# A nanobody against glycerol dehydratase

A methionine on a surface helix sits at the heart of this site on glycerol dehydratase from Eubacteriales. Hydrophobic and acidic residues share its helix, and a strand runs nearby. Every structure and binding effect described here is computed, and none is measured.

Target sequence: MENQRKVSIMIYINENIKDLRKIEEVTYGIEEEGIPYTIVRSKEKLLVDLATLASMESKLDVGIGIDENFNAALYYAKLPEDYLLFKRELTYRLEDARTLGANAACMVKGVPFKMEGGSQ

Starting nanobody: QVQLQESGGGLVQAGGSLRLSCAASGRTDGIYAMAWFRQTPGKEREFVAAILLSSGRTLYADSVKGRLTISRGNAKNTVSLQMNVLKPDDTAVYYCAAFKESGDRVKTYWGQGTQVTVSS

Modelled complex:
């Protein structure tokens, strides 16, 4: 039997990302919530493309895309409802990356996000 | 807003082939990906294949990899699913989906479905 989609949050990052500190912070946010994750480097440049591929490959139906400018999107592919795409710029603080990871895990668990309110 | 029309379903013997088509019409600006899902009575819709419209990048469920091929059609916002070496387990209603980005959300549009029946 061929391998199935992964039982993990999938994180698709654009292959041109050099500074991995923000990626690591995302993974720490996920790890704190006890959910498995897998990182994939991808040629895709568009944020929605990265997040969509990630979500569709995940058996947990949750994907994170991160483009080369550190824009990130959290995407939940549970059907047949409207999908939630949550976009965040990770350019300001490492804490924002950590919160994004924690929220991806919260989405898997079906619990409220840990994010504070504010404009996006 | 967006209407999807599937075609090409029918009855086929095991080992046979079918080609499904789907065209999106209406307010199609912002559609960035299209996909096929399938559903048997009493079960949830199951992912089959997806394609990113700009890059042509594809993703497949493991159960169909190597047998089914999604591709962009000749007309804009058109996809097809070439289905080869069909098995009775492939019997289902096949739904076309289109994913449209609007702000921080992705909206999914669904076709009415087309029946594929694979006989032993």
């Amino acid at each position: 039997m061929e391998n199935q989609r992964k039982v993990s949050i999938m994180i698709y990052i654009n292959e041109n990302i050099k500074d991995l500190r923000k990626i690591e912070e995302v993974t720490y946010g996920i790890e704190e919530e006890g959910i498995p994750y897998t990182i994939v480097r991808s040629k895709e440049k568009l944020l929605v493309d990265l997040a969509t591929l990630a979500s569709m490959e995940s058996k947990l139906d949750v994907g994170i895309g991160i483009d080369e400018n550190f824009n990130a999107a959290l995407y939940y592919a549970k059907l047949p409802e409207d999908y939630l795409l949550f976009k965040r710029e990770l350019t300001y603080r490492l804490e924002d990356a950590r919160t994004l990871g924690a929220n991806a895990a919260c989405m898997v668990k079906g619990v409220p996000f840990k994010m504070e309110g504010g404009s996006q | 807003q967006v209407q999807l029309q599937e075609s090409g379903g029918g009855l086929v013997q095991a080992g046979g082939s079918l080609r499904l088509s789907c065209a999106a019409s209406g307010r199609t600006d912002g559609i960035y990906a299209m996909a096929w899902f399938r559903q048997t009575p009493g079960k949830e819709r199951e992912f089959v294949a997806a394609i990113l419209l700009s890059s042509g990048r594809t993703l497949y469920a493991d159960s169909v990899k190597g047998r089914l091929t999604i591709s962009r059609g000749n007309a804009k916002n058109t996809v097809s699913l070439q289905m080869n070496v069909l098995k009775p387990d492939d019997t289902a209603v096949y739904y076309c989906a289109a994913f449209k980005e609007s702000g921080d959300r992705v909206k999914t549009y669904w076709g009415q479905g087309t029946q594929v029946t694979v006989s032993s």

Numbering runs sequentially along each chain, not by an antibody scheme. In the starting model, binder residues Phe47, Leu59 and Phe99 surround target Met56. The nanobody's CDR1 loop meets target Val48 and Thr52, CDR2 covers target Glu44, Asp49 and Leu53, and CDR3 reaches the target stretch from Asp82 to Lys87. Each step makes its swaps in the current lead, the best binder so far.

## The CDR2 face and accompanying CDR3 positions

Step 1. Should Leu59 to Asp and Asp104 to Gly be adopted, the target is predicted to be held far more weakly. Binder Leu59 rests on target Met56 and Glu57, while Asp104 only grazes target Leu85, Phe86 and Lys87. The variant cannot be placed reliably. A carboxylate beside a methionine and a glutamate is a plausible liability, though glycine could also loosen CDR3. Neither swap is kept.

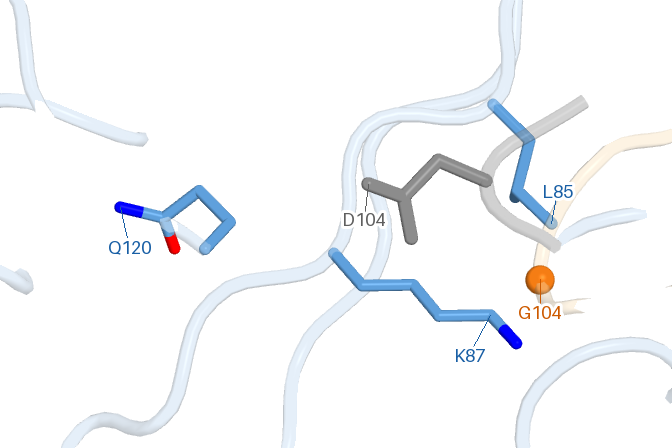
Asp104 to Gly, laid onto the earlier design's pose, with the old side chain gray, the new residue orange and target Leu85, Lys87 and Gln120 blue. Dashes in these pictures mark polar contacts in a single prediction; the text goes by what most predictions agree on, which may be fewer bonds.

Step 2. With Leu52 to Asn and Glu101 to Asp, the modelled binder appears to bind far less tightly. Its Leu52 lies against target Glu44, Asp49 and Leu53, and its Glu101 touches target Val48 and forms a salt bridge with Lys87. No dependable complex emerges after the swaps. The shorter aspartate may fall short of its partners, but the two effects cannot be separated. The starting design stays.

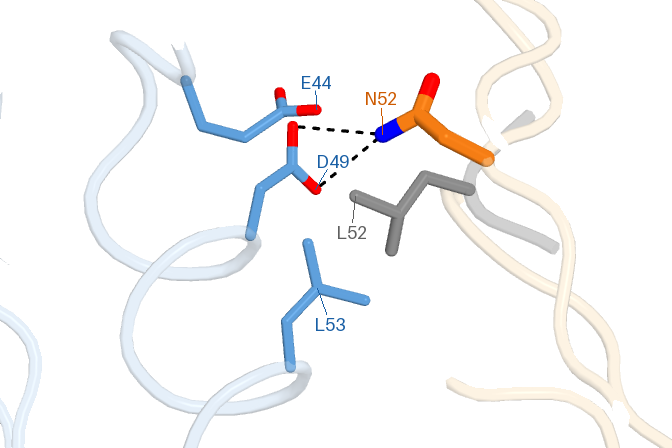
Leu52 to Asn, beside target Glu44, Asp49 and Leu53.

Step 3 logs Arg57 to Thr. Predicted affinity for the target: improved. The CDR2 arginine leans on target Glu44 and Leu53 and makes a salt bridge with the glutamate, whereas threonine simply hydrogen-bonds to Glu44. A short side chain gives up less freedom on binding, which may outweigh the lost charge pair. This variant becomes the current lead.

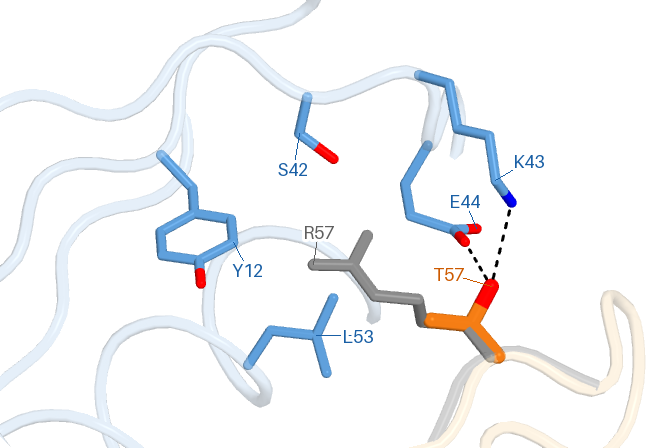
Arg57 to Thr, with target Lys43, Glu44 and Leu53 among the surrounding residues.

Step 4. The computed affinity conferred by Thr57 to Trp trails that of the current lead by a wide margin. The swap removes the hydroxyl that bonds to target Glu44, and the binder has no convincing placement afterward. A rigid double ring is probably too bulky for this polar spot. Thr57 stays.

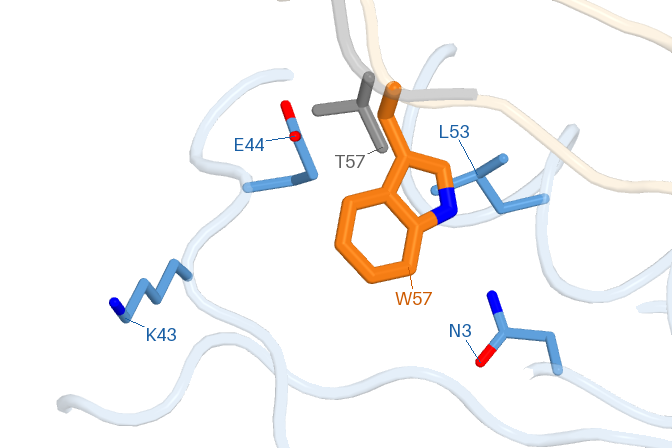
Thr57 to Trp, near target Asn3, Lys43, Glu44 and Leu53.

## CDR1 and CDR2 along the helix

Step 5. Put simply, Tyr32 to Trp is expected to make this binder stick much less tightly. The CDR1 tyrosine covers target Val48 and Thr52 and hydrogen-bonds to the threonine. With tryptophan, the binding geometry is uncertain. Its broader ring may be unable to fit against the helix while making that bond, and the swap is dropped.

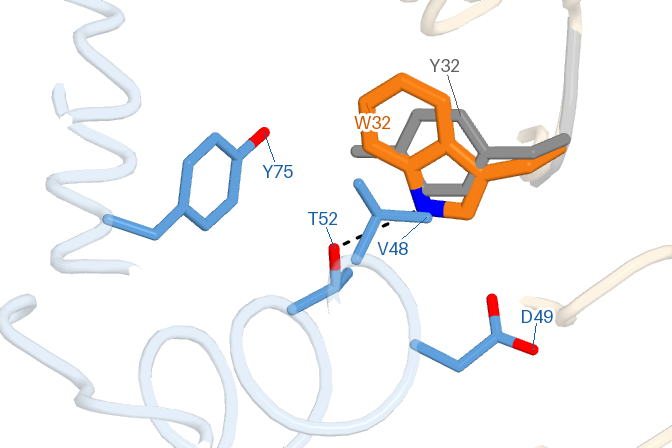
Tyr32 to Trp, facing target Val48, Asp49, Thr52 and Tyr75.

Step 6. For the variant with Leu52 to Tyr and Thr57 to Ser, predicted affinity decreases sharply. Both original residues meet target Glu44, and the leucine also touches target Asp49 and Leu53. There is no trustworthy model of the new contacts. Tyrosine might crowd the helix, or serine might hold its hydrogen bond less steadily. The current lead is unchanged.

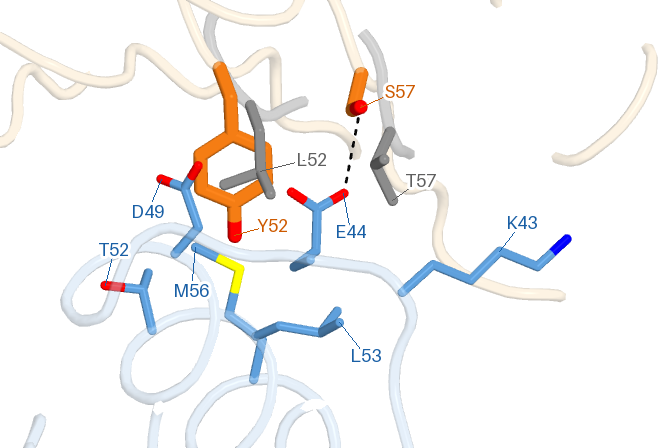
Leu52 to Tyr and Thr57 to Ser, with target Glu44, Asp49, Thr52, Leu53 and Met56.

## The helix's near end and the strand

Step 7. Should Ser54 to Arg and Val106 to Ile be adopted, the target is predicted to be held more tightly. In CDR2, Ser54 has no lasting partner, but arginine reaches target Leu46 and forms a salt bridge with Asp49. In CDR3, isoleucine keeps valine's contacts with target Tyr75 and Leu85 and its backbone hydrogen bond to Tyr83, and also reaches target Val48. Binder Phe37 loses touch with target Met56. The charge pair, the fuller hydrophobic packing or both could explain the gain, and both swaps are carried forward.

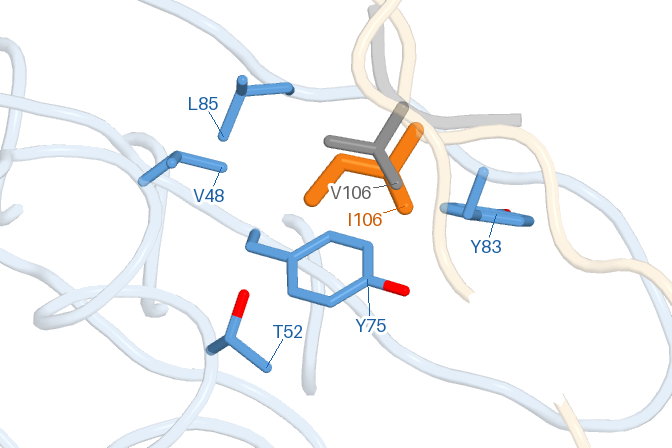
Val106 to Ile, among target Val48, Thr52, Tyr75, Tyr83 and Leu85.

Step 8. With Thr108 to Ala, the modelled binder appears to bind about as tightly as the current lead. This CDR3 threonine only brushes target Tyr75 and Glu81. Alanine lies against target Tyr83 and makes a backbone hydrogen bond with Glu81, while binder Asp62 loses its contacts with target Asn3 and Gln4. The gains and losses may cancel. Thr108 is retained.

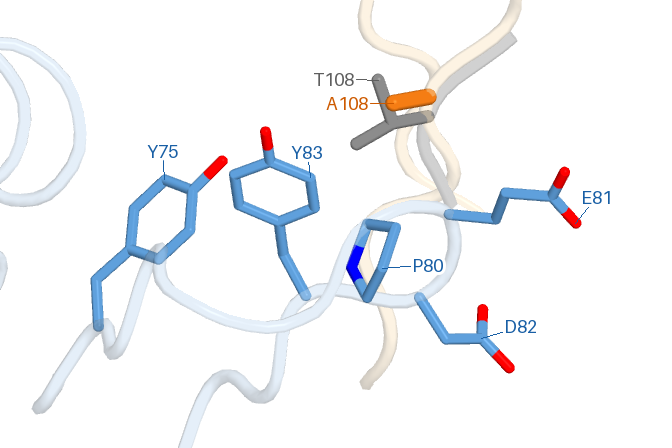
Thr108 to Ala, alongside target Tyr75, Pro80, Glu81, Asp82 and Tyr83.

Step 9 logs Gly103 to Arg. Predicted affinity for the target: essentially maintained. Either residue at this CDR3 position makes only glancing contact with target Lys87. The added side chain probably points into solvent, where its size and charge matter little. The current lead keeps glycine.

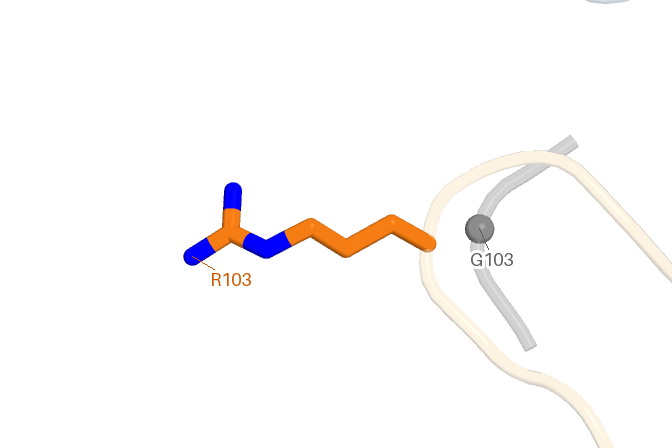
Gly103 to Arg, with no target residue close enough to be drawn.

## The middle of the helix

Step 10. The computed affinity conferred by Tyr32 to His roughly equals that of the current lead. Histidine preserves the contact with target Val48 and the hydrogen bond to Thr52, though it no longer packs against that threonine. Binder Asp62 again lets go of target Asn3 and Gln4. A single ring with a hydrogen-bonding group seems sufficient here, but with no clear gain, Tyr32 stays.

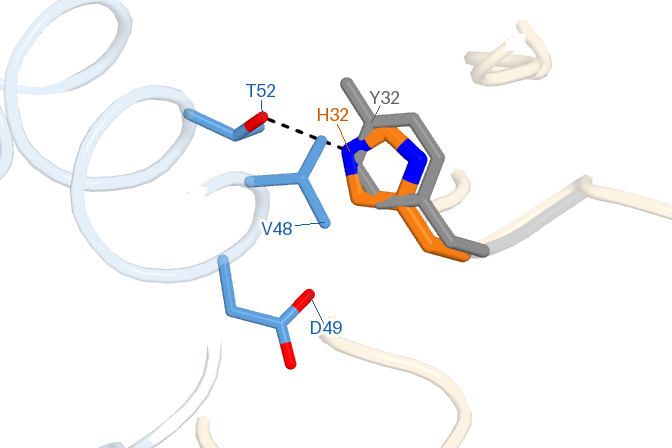
Tyr32 to His, next to target Val48, Asp49 and Thr52.

Step 11. Put simply, Phe99 to Leu is expected to make this binder stick more tightly. In the current lead, this CDR3 phenylalanine rests on target Met56. Leucine holds that contact and adds target Leu79, while binder Asp62 loses contact with target Asn3. A branched aliphatic side chain may settle between the two hydrophobic residues more easily than a flat ring does. Leu99 is carried forward.

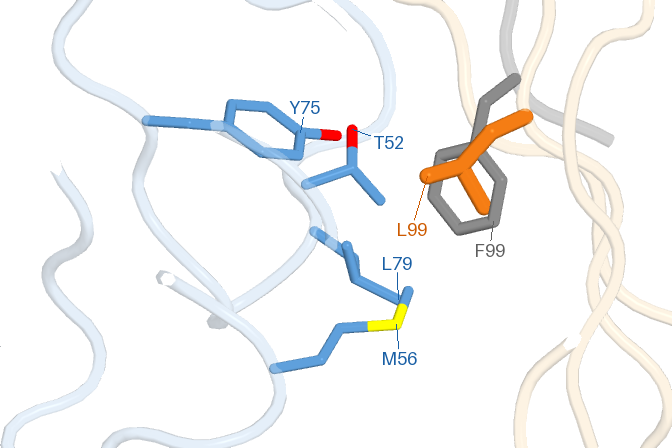
Phe99 to Leu, amid target Thr52, Met56, Tyr75 and Leu79.

Step 12. The Leu52 to Ser variant's predicted affinity is about maintained. Leucine lies across target Glu44, Asp49 and Leu53, whereas serine scarcely reaches the two acids. Binder Thr57 now meets target Leu53, which may compensate. Leucine's bulk thus looks dispensable, suggesting that its loss alone does not explain steps 2 and 6. The swap is not taken up.

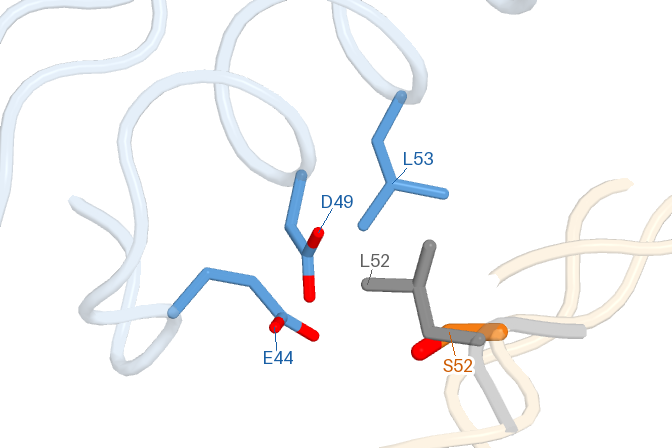
Leu52 to Ser, opposite target Glu44, Asp49 and Leu53.

## CDR3 along the strand, with helix contacts

Step 13. Should Leu99 to Tyr and Ile106 to Phe be adopted, the target is predicted to be held more weakly. Tyrosine keeps target Met56 but trades Leu79 for Tyr83. Phenylalanine keeps target Val48 and Leu85 and gains Lys87, but loses Tyr75 and the backbone bond to Tyr83. Binder Ala50 gains contact with target Met56, while binder Asp104 loses its backbone bond to target Leu85 and binder Arg105 leaves target Leu84. Together, the rings may pry CDR3 away from the strand. Both are dropped.

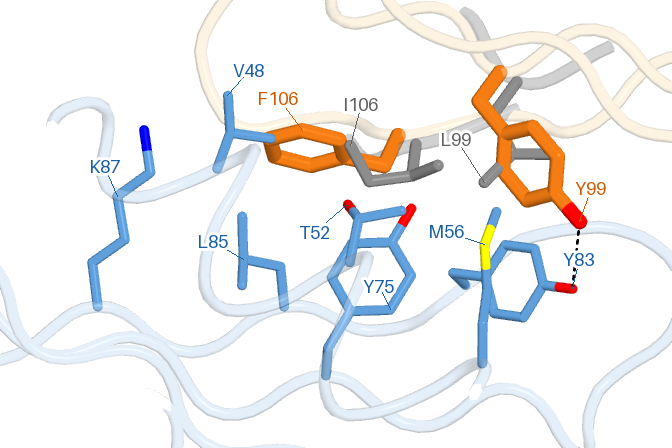
Ile106 to Phe and Leu99 to Tyr, with target Val48, Met56, Tyr75, Tyr83, Leu85 and Lys87.

Step 14. With Leu52 to Ile and Arg105 to Asp, the modelled binder appears to bind less tightly. Isoleucine retains target Asp49 and Leu53 but gives up Glu44. Binder Arg105 forms a salt bridge with target Asp82 and lies along Leu84, whereas aspartate finds no steady partner. Binder Asp104 also loses its backbone bond to target Leu85, and binder Lys107 leaves target Asp82. Charge repulsion is a likely cause, although the isoleucine may contribute. Neither swap is kept.

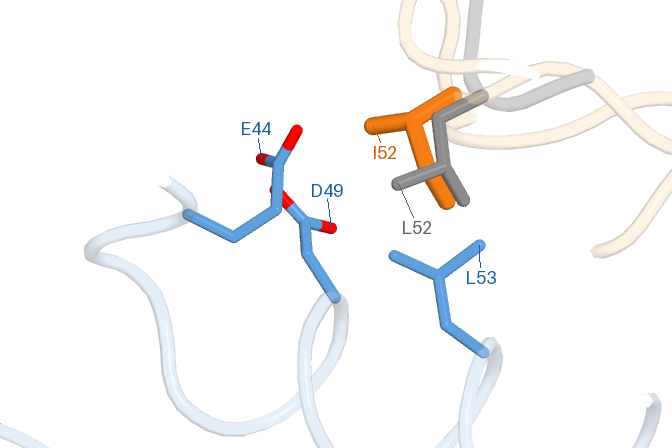
Leu52 to Ile, by target Glu44, Asp49 and Leu53.

## The helix's hydrophobic face

Step 15 logs Tyr32 to Lys. Predicted affinity for the target: greatly worsened. The packing against target Val48 and Thr52 disappears along with the hydrogen bond, and lysine merely skims target Asp49. Binder Phe37, Thr57 and Ile106 gain contacts with target Met56, Leu53 and Tyr83 respectively, without making up the loss. A flexible, charged chain seems a poor substitute for the ring, even with an acid nearby. Tyr32 remains.

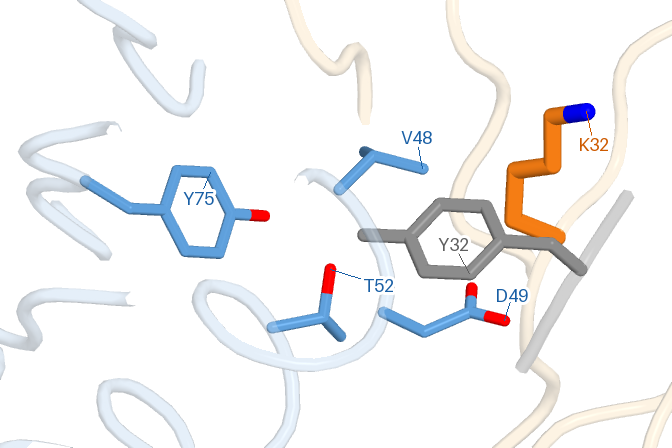
Tyr32 to Lys, near target Val48, Asp49, Thr52 and Tyr75.

Step 16. The computed affinity conferred by Leu59 to Phe falls far behind that of the current lead. Leucine touches target Met56 and Glu57, while phenylalanine shifts to Leu53 and Met56. Binder framework residues Phe37 and Trp110 both lose target Leu79, so the larger ring may tilt the nanobody on the helix. Leu59 stays.

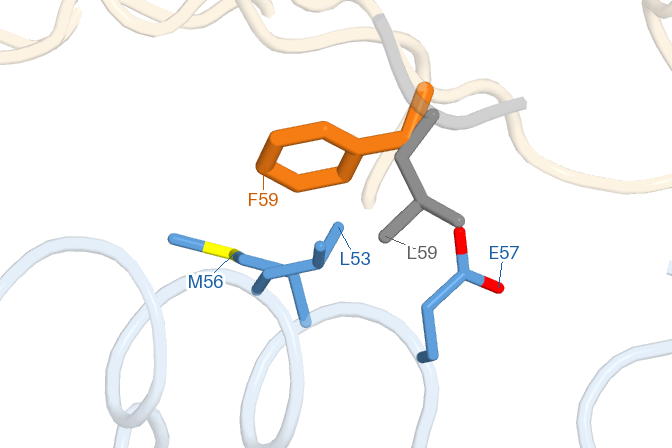
Leu59 to Phe, beside target Leu53, Met56 and Glu57.

## The whole interface

The best design carries Ser54 to Arg, Arg57 to Thr, Phe99 to Leu and Val106 to Ile. It is predicted to bind far more tightly than the starting nanobody, and its interface is modelled with confidence.

Final sequence: QVQLQESGGGLVQAGGSLRLSCAASGRTDGIYAMAWFRQTPGKEREFVAAILLRSGTTLYADSVKGRLTISRGNAKNTVSLQMNVLKPDDTAVYYCAALKESGDRIKTYWGQGTQVTVSS

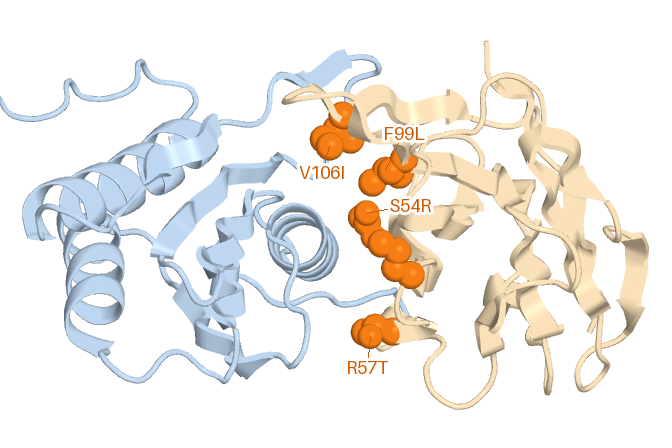
The whole final complex, with the target pale blue, the binder pale orange and the side chains that differ from the start as orange spheres.

Around target Met56 and Leu79, the predictions favor medium-sized aliphatic side chains: leucine at binder positions 59 and 99, supported by framework Phe37, Phe47 and Trp110. At target Val48 and Thr52, they favor a single ring that can hydrogen-bond, either tyrosine or histidine at binder position 32. Target Glu44 suits a compact threonine at binder position 57.

The favored design also has binder Arg54 paired with target Asp49 and binder Ile106 among target Val48, Tyr75 and Leu85, although their benefit is seen only jointly. Along the strand and its flanking loops, binder positions 104, 106 and 108 make backbone hydrogen bonds, and binder Arg105 offers a positive charge to target Asp82. Serine at binder position 52, arginine at 103 and alanine at 108 are each tolerated.

The predictions argue against tryptophan at binder position 32 or 57, lysine at 32 and phenylalanine at 59. Less certainly, because these swaps come in pairs, they discourage aspartate at 59, 101 or 105 and new aromatic rings at 52, 99 or 106. Overall, they favor side chains that fit the helix without excess bulk and leave the CDR3 backbone paired with the target.